# Mutating a minibinder against a SocA-like Panacea domain

The target, an antitoxin SocA-like Panacea domain-containing protein from unclassified Ignavibacteria: MFNQNQNKFILDNDKALAALLYVLQKVKNLYNIMKVIYFADKEHLSKYGRLIYGETYKAMKSGQVPSRMYDMIKFVRGEGTVFFDNKIKEMFEVKGNDVVAKEKPNVGYLSESDKKVLDKAIDVYGKTHYINLFRKSHKDSAYNETELNQEITLDKIINSLDNKETVKKYLENLYC

The starting design, a 72-residue minibinder: DDEDLTAEEAVERVDRVVQILQGNDDYELDIEDLPAEGDEERFRVILRDPNGNARSFVFTDDQLQAVLLRLL

Predicted starting complex, target first:
């Protein structure tokens, strides 16, 4: 169980926007985007022992939702209650069920491992029919062990990994 | 429930399914593939209450996507 030693940081809107725009270069369906973001973060945790964006995920009826990035999308769409700098409306737009980049990502916010993992997730989950992503999301133990509408905690995400013991040992050694 | 919906009927069913699921955290959502009808994919959405009673609705790909996006 990870507590005060969790690898967390406050979501940086600039990094979150860069990651979102990076995904939007190749994926436009909103549902697929949400799952690319989650599964990339999970893969990066598995391989490198940290999350990419410092996102907070909620267990919604349709699966895992990256809360901050979805708040950005709702804001650009003209909805939601979370305010962002209006300049993000120049960066992407929402057209029906699609999210369309208007600008290129500032890749300076993304490490090489961030980009490598995002590229893989885009290739795999960006091309997967959303129904299959729905089914995959609902088989995820991090999701299933979280009450509906609640935060999916980092320890539950770690426990959902095939290599959870390796990641736990890495994180314990890093923060001990 | 297996018949094609008019546009107006589809909006009403999407709204109804979303309202049921948003109002009832203990209902389960299940989705079955159906044979395509021409070039249009179809899906059976199954809502199961905690007592095991089931209701089903047939949606096109776009209609089902609308349901799932409203449940994010």

The target's site combines nonpolar and aromatic side chains on helices (L30, Y31, M34, Y70, Y130, I131, F134), V65 on a strand, the charged R135, and polar loop residues (N29, K61, S62, N97, H129). The binder meets it mainly with its second helix and first strand.

All structures and effects described here come from computer prediction, not measurement. Each round mutates the running best, initially the starting design, and is compared with it.

## Round 1: L21->Y/L71->D

Problem: What happens with L21->Y in the binder's first helix and L71->D in its second?

Solution: Predicted affinity falls sharply. Both leucines lie against target K61 in the starting design, and L71 also forms a backbone hydrogen bond with target S62. The variant has no reliable placement, so we cannot tell whether the ring or the charge is responsible.

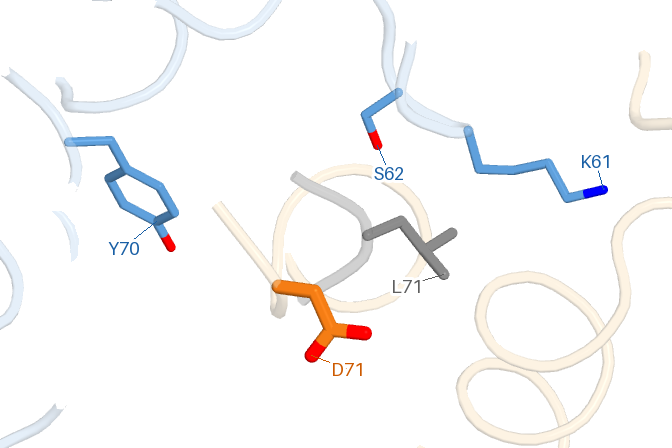
L71->D overlaid on the earlier pose near target K61, S62 and Y70, with the old side chain gray, the new one orange and target residues blue. Dashes in these pictures mark polar contacts in a single prediction; the description keeps to bonds found in a majority of the models.

## Round 2: I31->Y/Q65->M

Problem: How does the binder fare with I31->Y in its first strand and Q65->M in its second helix?

Solution: It ranks far lower. Binder I31 normally rests on target I131 and F134, while Q65 hydrogen-bonds to target N29 and N97. Tyrosine may crowd the first spot, and methionine lacks the amide for the second, but the pose is too uncertain to say.

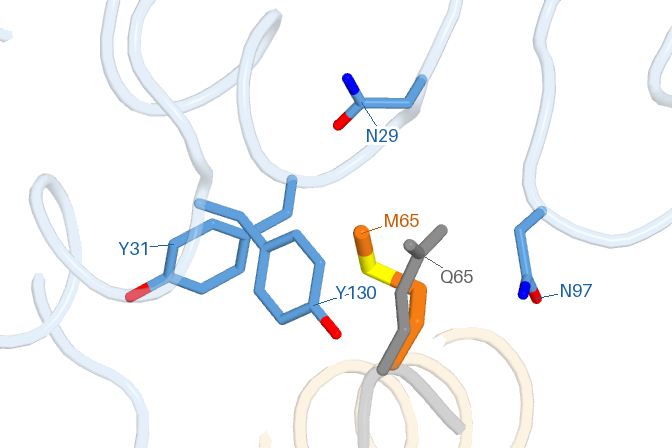
Q65->M with target N29, Y31, N97 and Y130.

## Round 3: V11->A/A66->D

Problem: What follows from V11->A in the first helix and A66->D in the second?

Solution: Predicted affinity rises, and both mutations are kept. Binder position 11 has no lasting target contact either way. D66 hydrogen-bonds to target N97, which alanine's methyl cannot do, while binder L21 loses its packing against target K61. The new bond may help, but neither mutation is tested alone.

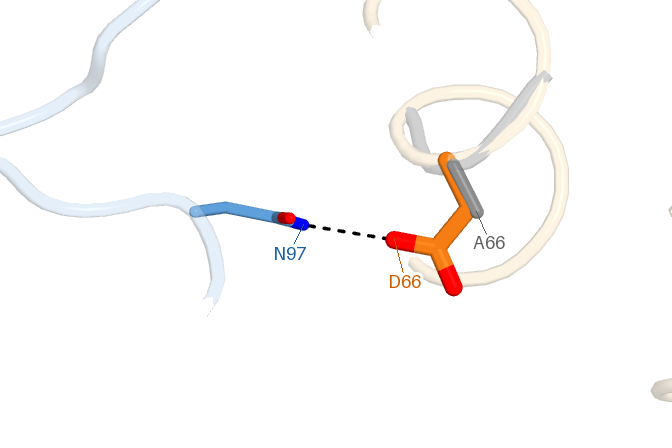
A66->D with target N97.

## Round 4: Q65->N

Problem: Does it matter if Q65->N shortens this binder side chain by one carbon?

Solution: The variant outperforms in silico and becomes the running best. Asparagine retains the hydrogen bonds to target N29 and N97 and the contacts with Y130. Binder L68 and L71 gain contacts with the target's K61–S62 loop, while L64 leaves target I131 and L72 leaves target Y70. The shorter amide may let the helix settle differently.

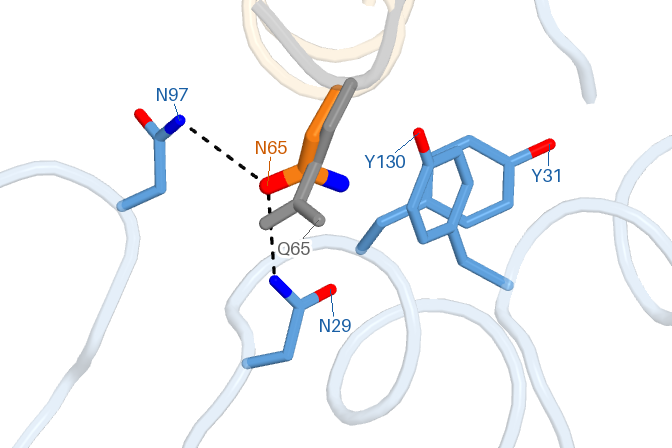
Q65->N with target N29, Y31, N97 and Y130.

## Round 5: L71->Q

Problem: What does L71->Q do at the end of the second helix?

Solution: It is predicted to diminish binding. Glutamine hydrogen-bonds to target S62 but gives up leucine's backbone bonds to that loop and its packing against K61. Binder L72 also loses target Y31 and V65. Despite some gains elsewhere, leucine seems to seat this end of the helix better.

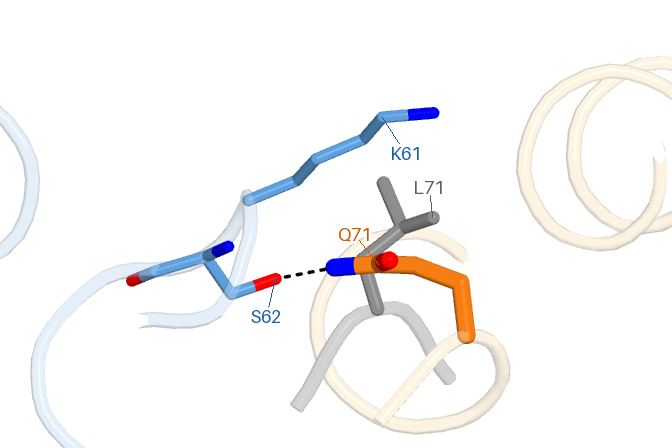
L71->Q with target K61 and S62.

## Round 6: L69->I

Problem: Can L69->I, a swap between isomers in the second helix, make a difference?

Solution: Predicted affinity is higher, so I69 is carried forward. Both isomers touch target L30, Y31 and N97. Binder L72 gains target L30 and Y70, although N65 loses its bond to target N97 and two contacts with the K61–S62 loop disappear. Isoleucine's earlier branch may improve the fit of neighboring L72.

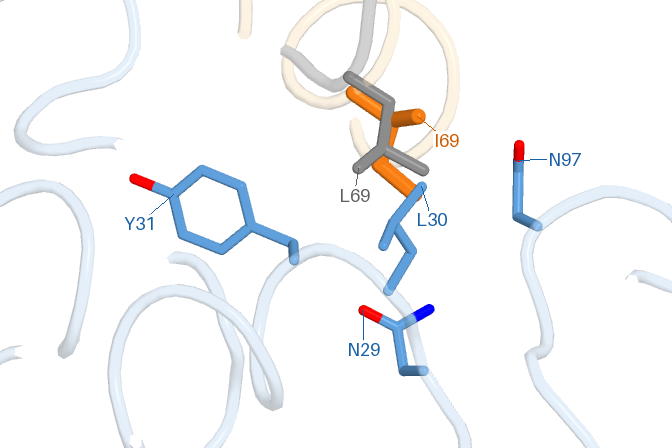
L69->I with target N29, L30, Y31 and N97.

## Round 7: D26->A

Problem: What is the effect of removing a charge from a binder loop with D26->A?

Solution: Predicted affinity is about the same, and the running best stands. Either residue only grazes target K61, so the aspartate apparently gains little from that lysine.

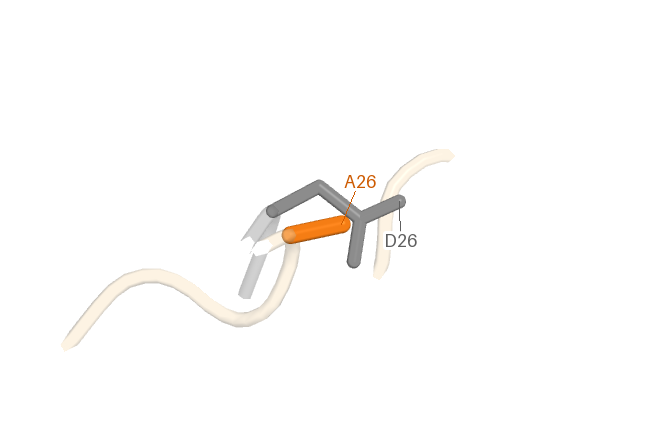
D26->A, with no target residue near enough to draw.

## Round 8: L21->K/L29->G

Problem: Where does the design rank with L21->K in the first helix and L29->G in the first strand?

Solution: It ranks lower. Glycine gives up binder L29's packing on target F134, and K21 loses leucine's faint contact with target K61. Binder D15 and V18 now meet K61, D15 through a salt bridge, while D25 lets go of the target. Uncovering F134 is a plausible cost, as is putting flexible glycine in a strand, but the lysine may contribute too.

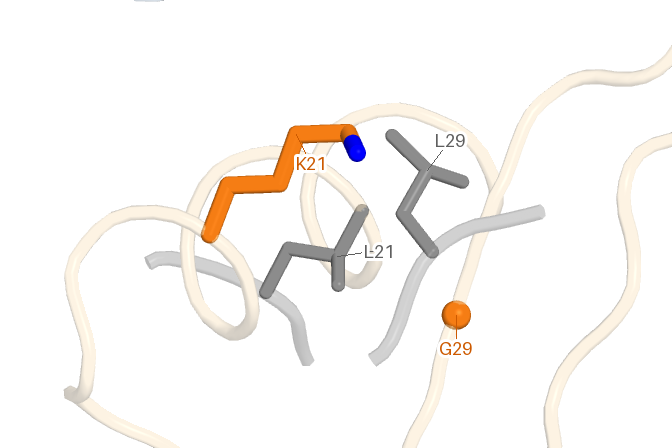
L21->K/L29->G, with the old binder overlaid on the new pose and no target residue near enough to draw.

## Round 9: D26->A/E28->I

Problem: What if D26->A is paired with E28->I in the first strand?

Solution: The pair is predicted to boost binding and joins the running best. Binder E28 had no persistent contact, whereas I28 takes over from L29 against target F134. The backbones of binder G23 and A26 now hydrogen-bond to target K61, replacing D25. Since D26->A alone changes little, the gain probably comes from isoleucine, alone or with the alanine: it suits both a strand and an aromatic partner.

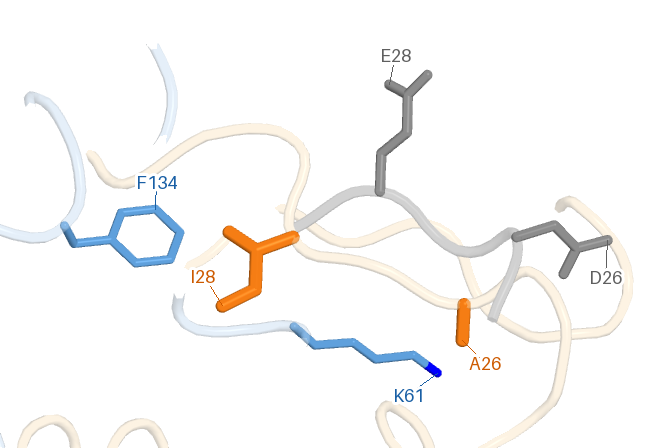
D26->A/E28->I with target K61 and F134, the old binder overlaid on the new pose.

## Round 10: L64->M/D66->A

Problem: How does the second helix respond to L64->M/D66->A?

Solution: The ranking is essentially unchanged, and neither mutation is kept. M64 retains target Y130 but loses I131. A66 drops the hydrogen bond to target N97, which binder N65 picks up. That compensation may explain why D66 is dispensable here.

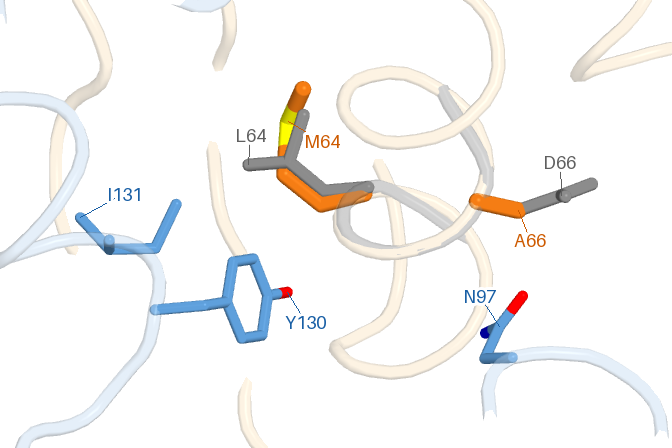
L64->M/D66->A with target N97, Y130 and I131.

## Round 11: D1->S/L72->M

Problem: What comes of mutating both binder termini with D1->S/L72->M?

Solution: Predicted affinity holds level, leaving the running best in place. Position 1 makes no stable target contact. M72 reaches the same target residues as leucine (L30, Y31, M34, V65 and Y70), although the backbone bonds from positions 71 and 72 to target S62 disappear. This pocket appears to accept either nonpolar side chain.

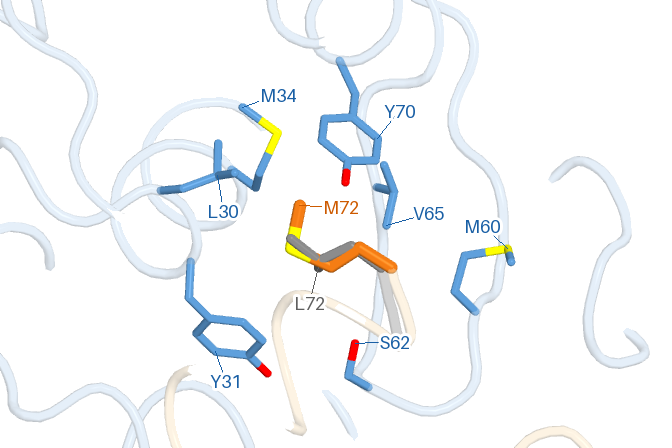
L72->M with target L30, Y31, M34, M60, S62, V65 and Y70.

## Round 12: L64->Y/D66->P

Problem: What do L64->Y and D66->P do in the second helix?

Solution: The variant underperforms badly in silico. In the running best, L64 sits against target Y130 and I131, and D66 bonds to target N97. The variant yields no dependable pose. Proline may disrupt the helix, or tyrosine may be too bulky, and this round cannot separate the two.

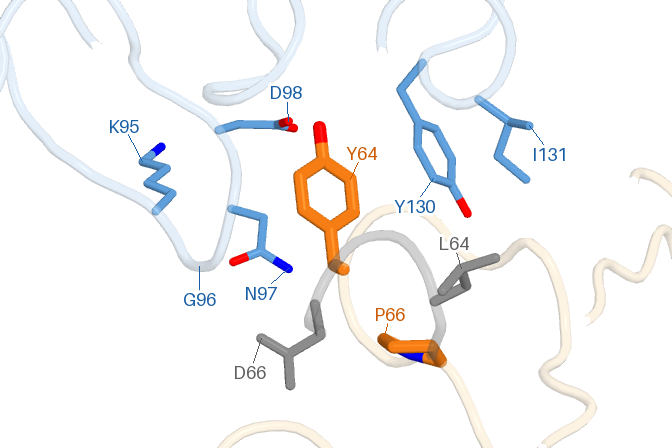
L64->Y/D66->P overlaid on the earlier pose, with target K95, G96, N97, D98, Y130 and I131.

## Round 13: L21->N

Problem: How does L21->N in the first helix compare?

Solution: Predicted affinity is lower. The backbone bond to target K61 survives, and binder N65 even gains a bond to target N97, so the contacts do not explain the decline. Leucine may simply support the binder's helix better.

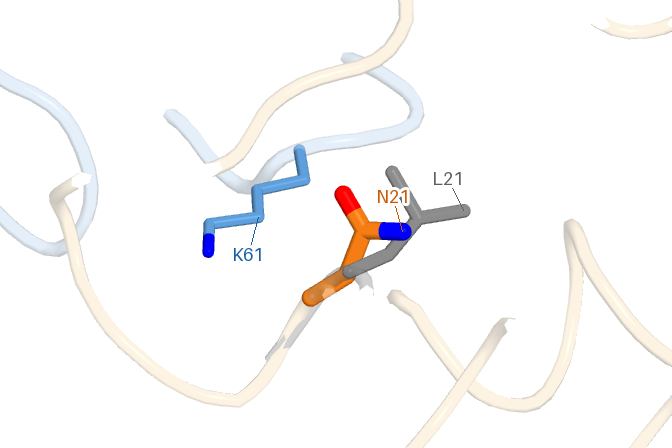
L21->N with target K61.

## Round 14: E41->G/N65->S

Problem: What results from E41->G in a binder loop and N65->S in the second helix?

Solution: Predicted affinity falls. Glycine loses the hydrogen bond to target H129. Serine keeps the contacts with target Y130 but no longer bonds to N29, and binder L71 loses its bond to target S62. Both side chains seem too short for their former partners, though their separate costs are unknown.

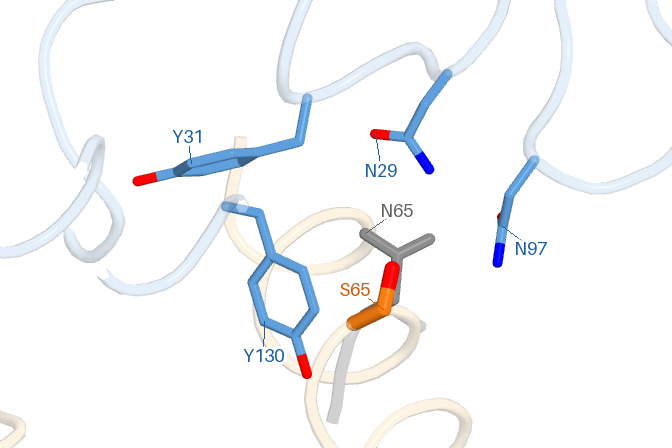
N65->S with target N29, Y31, N97 and Y130.

## Round 15: I69->M

Problem: What happens when I69->M puts an unbranched side chain in the second helix?

Solution: The design ranks much lower. Methionine still touches target L30, Y31 and N97. Binder L72 loses target M34, while N65 gains a bond to target N97. These small shifts hardly account for so large a drop. With isoleucine ahead of both leucine and methionine, a compact shape branched near the backbone probably matters.

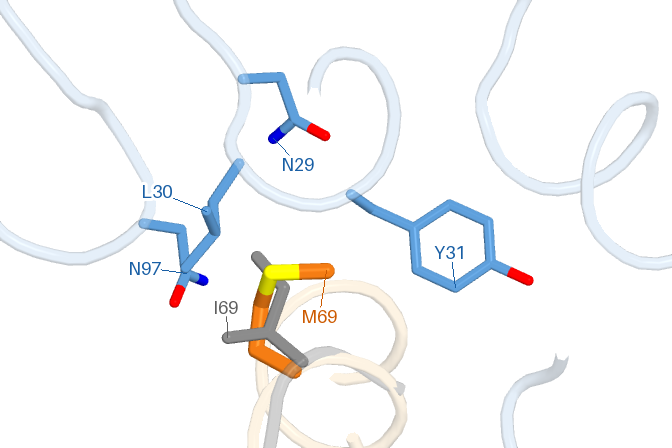
I69->M with target N29, L30, Y31 and N97.

## The resulting design

The overall best comes from round 9 and carries V11->A/D26->A/E28->I/Q65->N/A66->D/L69->I. It ranks far higher than the start, with a confidently predicted interface.

Its sequence: DDEDLTAEEAAERVDRVVQILQGNDAYILDIEDLPAEGDEERFRVILRDPNGNARSFVFTDDQLNDVLIRLL

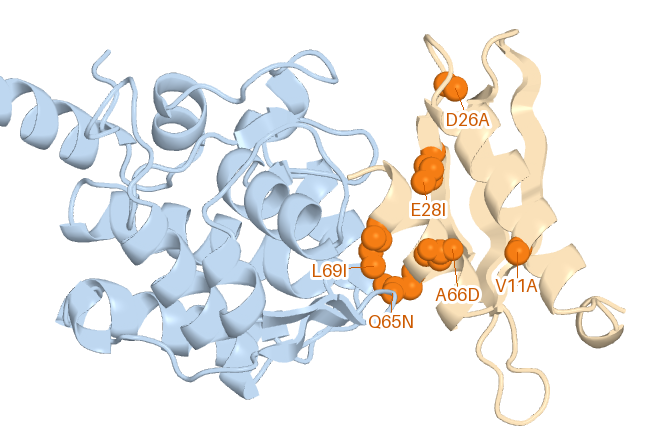
The final complex, with the target pale blue, the binder pale orange and side chains that differ from the start as orange spheres.

## What this target wants

The predictions favor nonpolar side chains of well-matched shape. Binder I69 and L72 cover the area around target L30 and Y31, with methionine tolerated at 72. Binder I28, I31, F43, L64 and L68 cover the patch formed by target Y130, I131 and F134. Leucine is preferred at binder positions 21 and 71, whose backbones bond to the target's K61–S62 loop.

Around this packing, the models favor a short amide at binder position 65, facing target N29. Binder D33 pairs with target R135, E41 and D61 bond to target H129, and D66 bonds to target N97, although that bond appears replaceable.

The predictions argue most directly against methionine at binder position 69, glutamine at 71 and asparagine at 21. Tyrosine at 21, 31 or 64, glycine at 29 or 41, lysine at 21, methionine or serine at 65, proline at 66 and aspartate at 71 also warrant caution, though each ranks lower only as part of a pair.